# Mutating a nanobody against a Treponema pedis internalin-like protein

The target is an internalin-like protein from Treponema pedis, possibly a single domain of it. Its site combines strands rich in aromatic side chains with loops bearing asparagines and an arginine.

Target sequence: MQGCTALTYLYCGNNQLASLNVQGFTALMYLYCNNNQLNSLNVQGLTALREVGCRNNKITSLNVQDCTALEWLSCYNNKLNEEAFILLFTDLPSRSSYAIKGTCYLYREADPTEGNCTDFTLSPALQAAFNNAKAKNWKMYKFIDSVGAEI

Starting nanobody (VHH): QVQLVESGGGPVEAGGSLRLSCAASGRTDDIFIIAWFRQAPGKEREFLSVLDWVTGTTSIADSVKGRFTMSRDPAKITVYLQMNGLKPEDTAVYYCAAHPGRSLNARIIQRLADDWGQGTQVTVSS

Computed backbone of the complex, before any changes:
Amino acid sequence: MQGCTALTYLYCGNNQLASLNVQGFTALMYLYCNNNQLNSLNVQGLTALREVGCRNNKITSLNVQDCTALEWLSCYNNKLNEEAFILLFTDLPSRSSYAIKGTCYLYREADPTEGNCTDFTLSPALQAAFNNAKAKNWKMYKFIDSVGAEI
Amino acid sequence: QVQLVESGGGPVEAGGSLRLSCAASGRTDDIFIIAWFRQAPGKEREFLSVLDWVTGTTSIADSVKGRFTMSRDPAKITVYLQMNGLKPEDTAVYYCAAHPGRSLNARIIQRLADDWGQGTQVTVSS
Repeated sequence: MQGCTALTYLYCGNNQLASLNVQGFTALMYLYCNNNQLNSLNVQGLTALREVGCRNNKITSLNVQDCTALEWLSCYNNKLNEEAFILLFTDLPSRSSYAIKGTCYLYREADPTEGNCTDFTLSPALQAAFNNAKAKNWKMYKFIDSVGAEI
Repeated sequence: QVQLVESGGGPVEAGGSLRLSCAASGRTDDIFIIAWFRQAPGKEREFLSVLDWVTGTTSIADSVKGRFTMSRDPAKITVYLQMNGLKPEDTAVYYCAAHPGRSLNARIIQRLADDWGQGTQVTVSS
């Protein structure tokens, strides 16, 4: 059993995981589960969590509610639709009290394997949620090839 | 998995310069930071610099600030360590390492980096 109540990082990327349950890992600060086959990721209530890397999965639901310390998130190349992004942008914590903005990597441009929504102007609700997340002191990025571009 | 190959090491006289390269290949979309470390014989690995691949932002360790700089070439998926004013104390094997999260600090990078190169020897003669 690798788990202990003091576990602060979990790197389980580059596997064939179909699910991942990190509820109860209350000291977890860094979670990198990139390159798996996850259909969802729930990190709700992990108040110590600062960074989440979950890119290159099959995620349709990403729950970051009450992750009050979250400052970095990479979720590109998943299956997050308009509604999933509205929830994500709503649930991102405010970093308005911090000088250093939060950072999100949301999708790869012109990549046929990208399953995420790539247009945050699709509806007034999505556009408002996106703009509100930026107002909470978050920088939003897309990828063009291997280079990030702010949106 | 990311494969990292360092090059550009070799012998150099004190006061001289070298430019090390770290070329990345394989699953390079997992790269978010690349860092340089060095290890002299009988010593612990020492952090030198880190580059945030996405933004190009770099941070250099105080011990080499002003002499070493780090840069990248996105087209070649390569980072460089430019080393000027080399001293015999800089003699070491130089390693690059990659980590798929954001750069935090030297101790975290060393613990969380999951891909390392084989190293390139730098030998500075007096």

Both chains are numbered sequentially, with no antibody numbering scheme. All structures and changes in binding described here are computed predictions, not laboratory measurements.

## The binder's CDR loops

Round 1 mutates the starting design from D to N at position 29 (CDR1) and G to A at position 101 (CDR3). That design has no reliable pose, so neither residue has known contacts. The pair is predicted to be deleterious, and the pose remains too uncertain to show why.

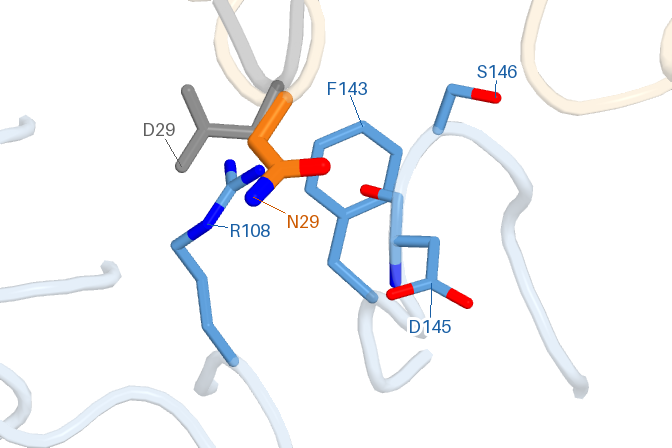
D to N at position 29 near target R108, F143, D145 and S146, with the old binder overlaid on the new pose (old side chain gray, new orange, target blue). Here and below, any dashes link polar atoms that lie close in one sampled model; the description keeps to bonds found in a majority of the models.

Round 2 changes D to F at position 30 and F to Y at position 32, both in CDR1 and likewise without known contacts. The result is a poorer predicted binder, again with no dependable placement.

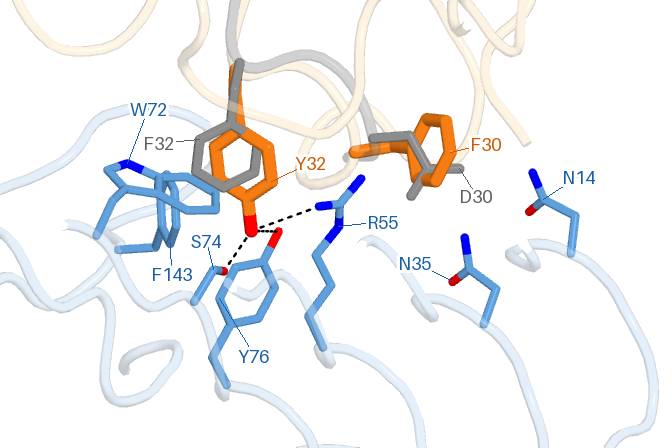
D to F at position 30 and F to Y at position 32, with target N14, N35, R55 and W72.

Round 3 mutates three more residues of undefined contacts: V to A at position 54 (CDR2), and P to V at position 100 and D to Q at position 114 (CDR3). The modelled interface improves, making this the running best. A pose emerges in which A54 rests against target Y105 and F143 and forms a backbone-to-backbone hydrogen bond with target G148. V100 meets target Y32, and Q114 target Y11. Uncharged side chains plausibly suit these aromatic surfaces, though no single mutation can be credited.

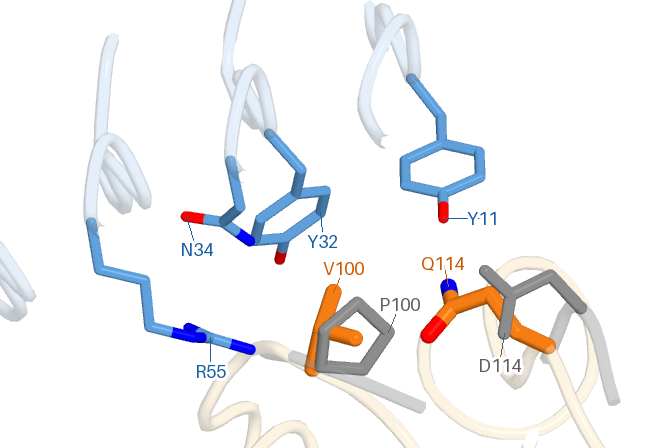
P to V at position 100 and D to Q at position 114, with target Y11, Y32, N34 and R55.

## The target's aromatic surface and E51

Round 4 takes A to S at position 54, where alanine touches target Y105, F143 and G148. This is predicted to be neutral and is not kept. Serine hydrogen-bonds to Y105 but loses the other two partners, and binder R102 gains a salt bridge to target E71. Gains and losses may cancel.

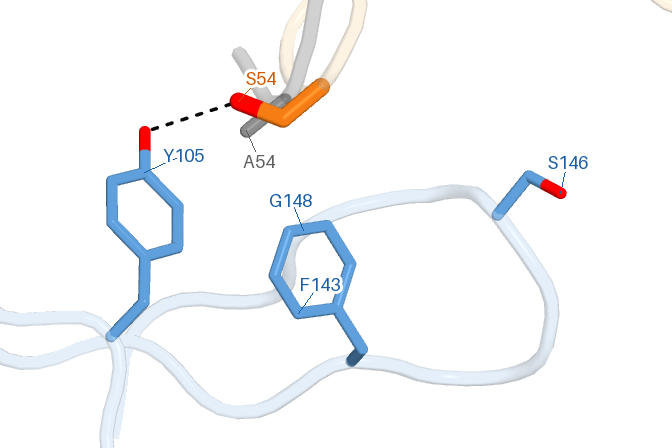
A to S at position 54, with target Y105, F143, S146 and G148.

In round 5 the mutation is F to M at position 32, whose ring lies against target R55, W72, S74, Y76, Y105 and F143. The design is predicted to bind better and becomes the running best. Methionine retains only R55, W72 and F143, so its flexible chain presumably offers a better fit than the rigid ring.

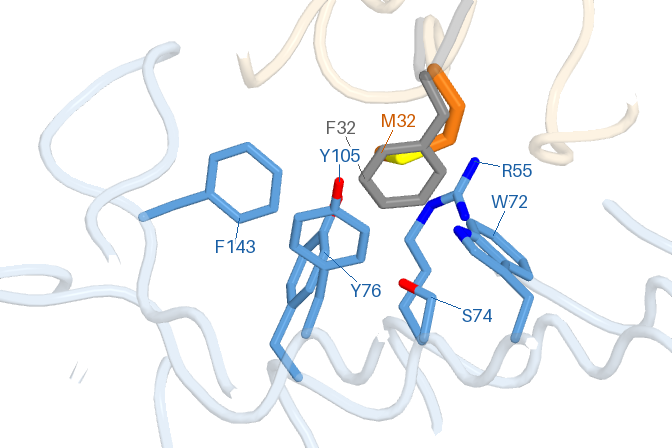
F to M at position 32, with target R55, W72, Y76 and F143.

Round 6 changes R to G at position 102 in CDR3. The arginine leans on target W72 while its backbone hydrogen-bonds to target E51. The mutation is predicted to be beneficial and is carried forward. Glycine keeps the E51 bond, and CDR1 shifts: D29 now bonds to target R55 and N56, and D30 to target N14, while some earlier contacts with target R55 and Y76 go. Removing bulk beside W72 may let the binder settle more comfortably.

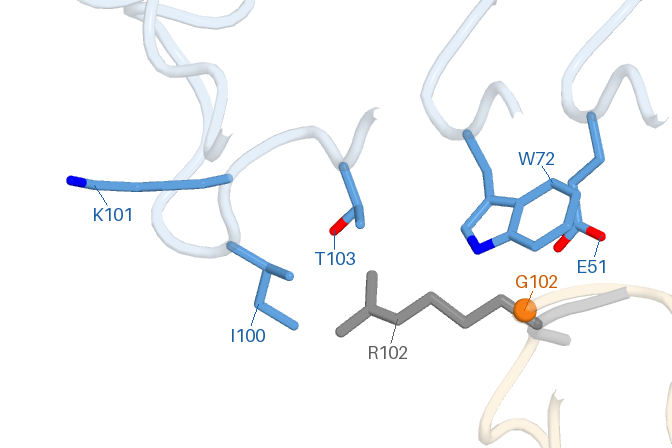
R to G at position 102, with target E51 and W72.

Round 7 tries M to I at position 32, which by now touches target W72 and Y105. The modelled interface deteriorates sharply. Isoleucine reaches only W72, probably because its shorter, branched chain cannot extend between the rings.

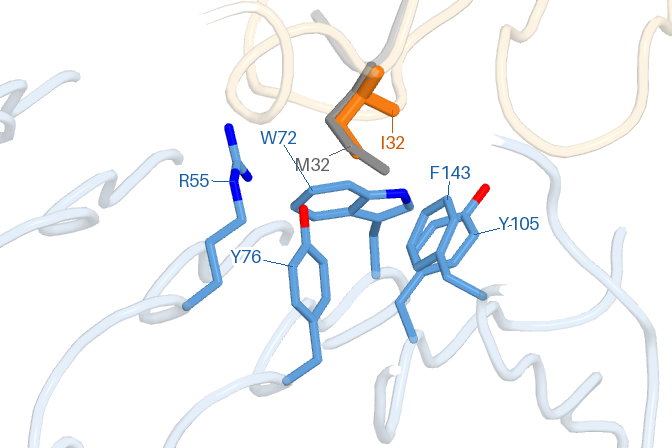
M to I at position 32, with target W72, Y76, Y105 and F143.

Round 8 pairs G to F at position 102, bonded to target E51, with I to F at position 108 (CDR3), which contacts target Y30. This is a much poorer predicted binder. Both contacts survive and F102 adds W72, but the CDR1 bonds gained in round 6 disappear. Renewed bulk at 102 is a plausible cause, although position 108 may contribute.

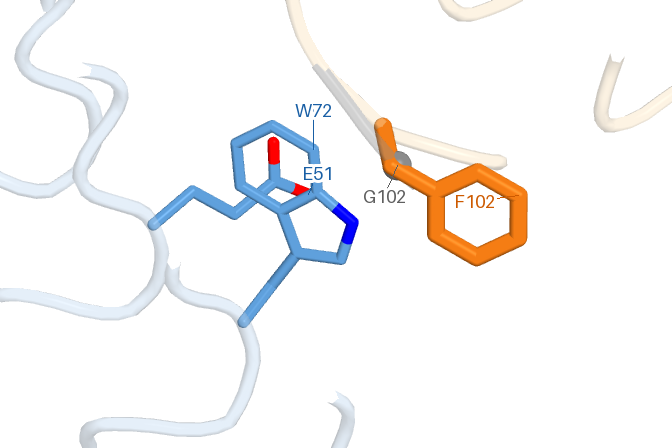
G to F at position 102, with target E51 and W72.

## The flanks of the site and its polar loops

Round 9 combines T to F at position 55 (CDR2), I to T at position 108 and L to F at position 112 (CDR3). The original residues touch target Y141, target Y30, and target Y9 and Y30, respectively. Predicted binding is essentially unchanged, so the running best stands. All three keep their partners, and F55 adds target Y105 and G148. Lost hydrogen bonds from binder D29 may offset the extra packing.

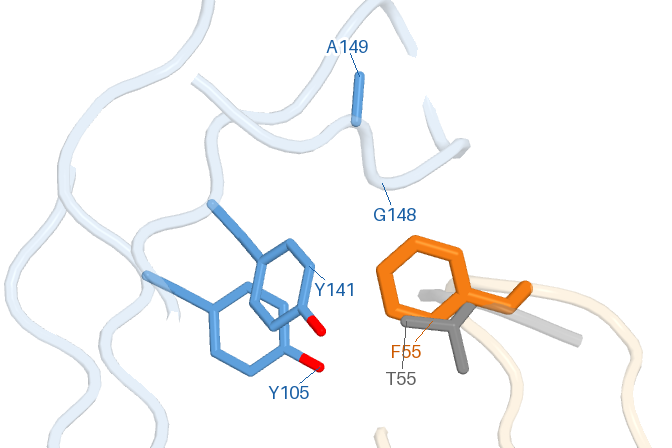
T to F at position 55, with target Y105, Y141 and G148.

Round 10 substitutes T to S at position 57, a CDR2 residue with no consistent target contact. The mutation is predicted to be neutral and is dropped. Serine also stays clear of the target, which likely explains the indifference.

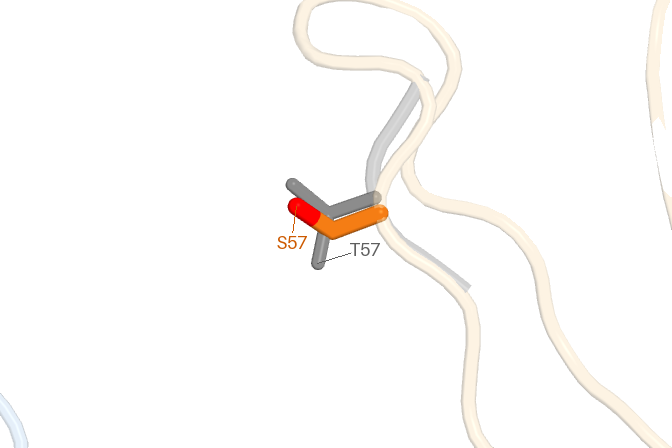
T to S at position 57, with no target residue close enough to draw.

Round 11 mutates D to A at position 30 and L to V at position 112. The aspartate hydrogen-bonds to target N14 and N35 and forms a salt bridge with target R55, while the leucine spans target Y9 and Y30. The design is predicted to bind far worse. Alanine makes only a backbone bond to R55, and valine no longer reaches Y30. Losing the carboxylate's polar network probably matters, but the two effects cannot be separated.

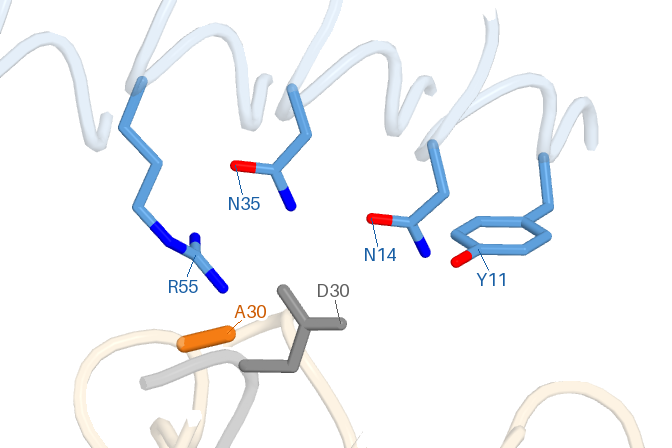
D to A at position 30, with target N14, N35 and R55.

Round 12 changes D to E at position 29, which bonds to target R55 and N56, and G to A at position 101, which just grazes target Y32, E51 and W72. The pair is predicted to be strongly deleterious, and no reliable pose remains. Each mutation adds a carbon, and either might disturb a close fit.

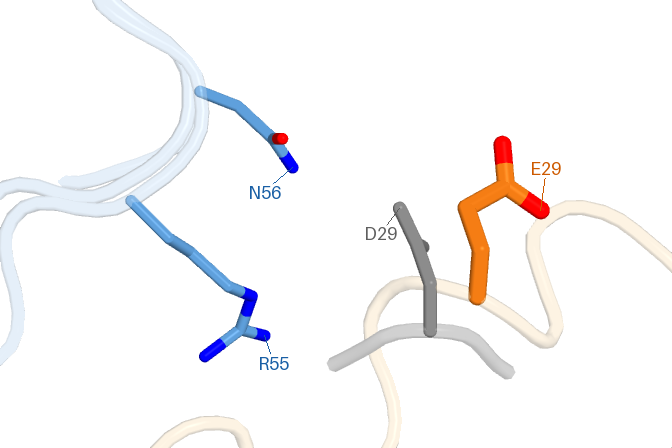
D to E at position 29, with target R55 and N56.

## CDR3 and its neighbours

Round 13 replaces the residue resting on target Y30, with I to W at position 108. The modelled interface deteriorates. Tryptophan adds target M29, but binder D29 loses its bonds to target R55 and N56. The large ring may nudge the binder out of position, though similar CDR1 losses accompanied the neutral round 9.

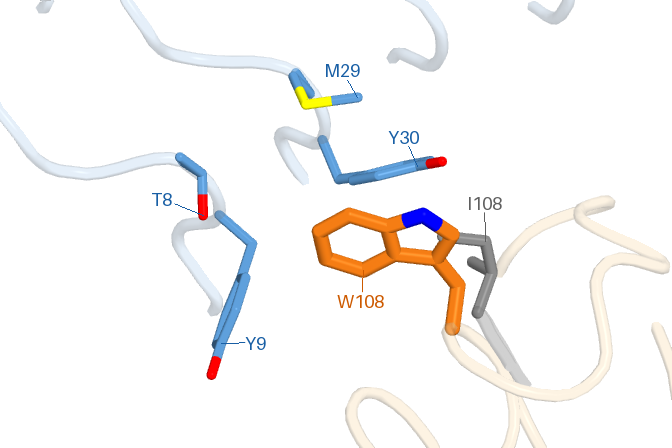
I to W at position 108, with target M29 and Y30.

Round 14 joins D to S at position 52 (CDR2), which brushes target Y105, with G to V at position 102, bonded to target E51. A far poorer predicted binder results. S52 has no lasting contact, V102 touches target W72, and packing on target Y141 and V147 is lost. Arginine, phenylalanine and valine at 102 all meet W72 and all occur in designs that trail glycine, which suggests crowding, though S52 may share the blame.

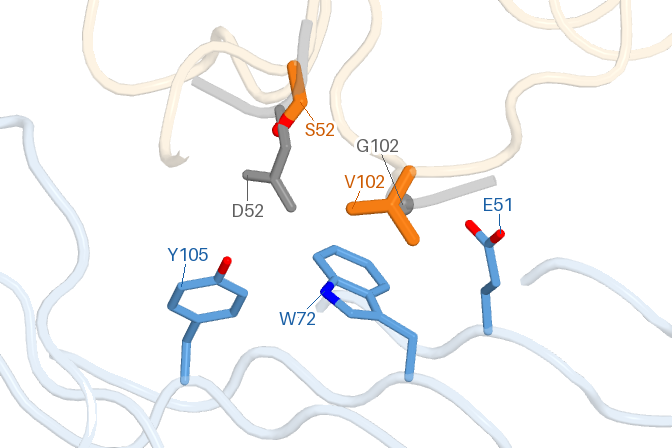
G to V at position 102 and D to S at position 52, with target E51, W72 and Y105.

Round 15 mutates I to V at position 33 (CDR1), which has no regular target contact, and R to Q at position 111 (CDR3), which skims target T8. The design is predicted to bind better and becomes the running best. Neither new residue holds a contact, but binder M32 trades target Y105 for R55 and Y76, and D30 adds a backbone bond to R55. The benefit seems indirect, and the contacts do not settle its source.

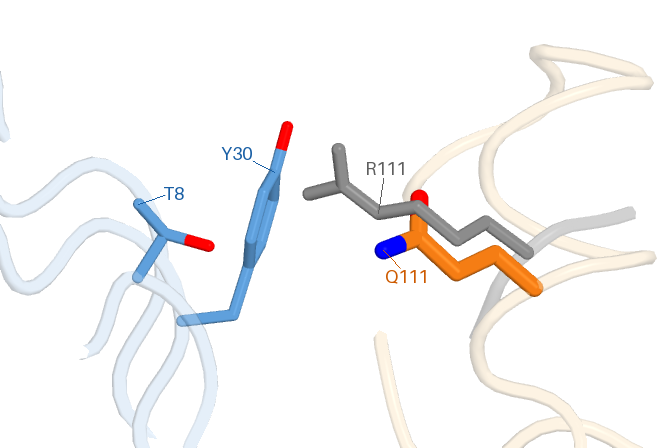
R to Q at position 111, with target T8 and Y30.

Round 16 changes L to T at position 104, a CDR3 residue that makes no persistent contact with the target. The modelled interface is much the same, and leucine stays. Threonine finds no partner either, so this side chain probably matters little.

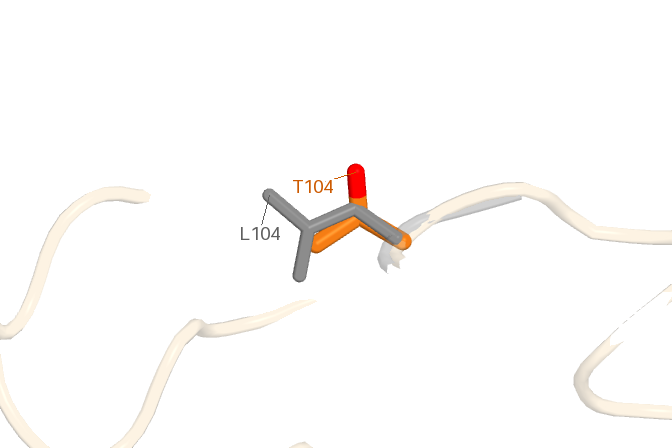
L to T at position 104, with no target residue close enough to draw.

Round 17 tests G to W at position 101, where glycine lightly contacts target Y32, E51 and W72. Predicted binding is far worse, and the pose becomes unreliable. Together with the two poorer designs carrying alanine here, this suggests little room for a side chain.

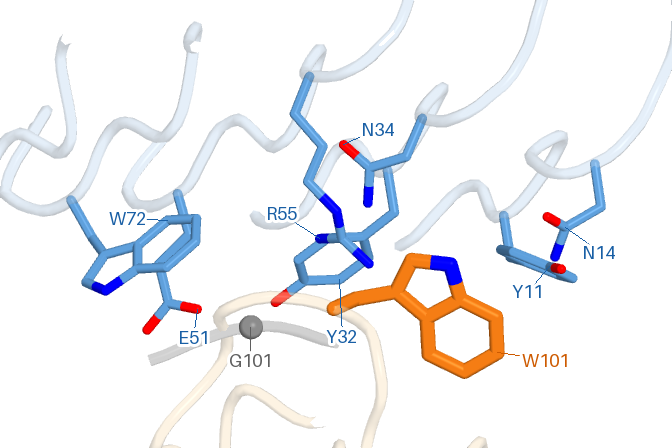
G to W at position 101, with target Y32, E51, R55 and W72.

## The interface as a whole

The best design is that of round 15, carrying M32, V33, A54, V100, G102, Q111 and Q114. It is a far better predicted binder than the start, and its interface is modelled with confidence.

Final sequence: QVQLVESGGGPVEAGGSLRLSCAASGRTDDIMVIAWFRQAPGKEREFLSVLDWATGTTSIADSVKGRFTMSRDPAKITVYLQMNGLKPEDTAVYYCAAHVGGSLNARIIQQLAQDWGQGTQVTVSS

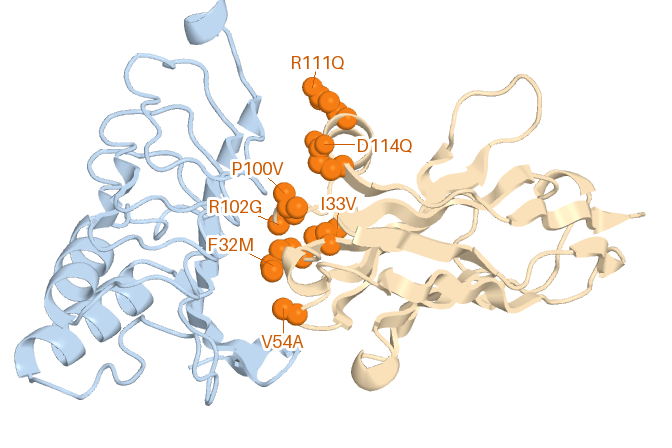
The final complex, with the target pale blue, the binder pale orange and mutated side chains as orange spheres.

The predictions favor polar CDR1 residues against the target's loops: R27 and D30 bonding to target N14 and N35, D30 pairing with target R55, and D29 bonding to target N56. Beside them, position 32 does best with flexible methionine against target W72, Y76 and F143. In CDR2, a small residue at 54, alanine or serine, suits target Y105.

In CDR3, the predictions favor glycine at 101 and 102, with the backbone of 102 and 103 bonding to target E51. Uncharged V100, I108, L112 and Q114 cover the target's tyrosines Y9, Y11, Y30 and Y32. They disfavor side chains at 101 and 102, isoleucine at 32, tryptophan at 108 and probably the loss of D30. Extra contacts alone do not assure better predicted binding.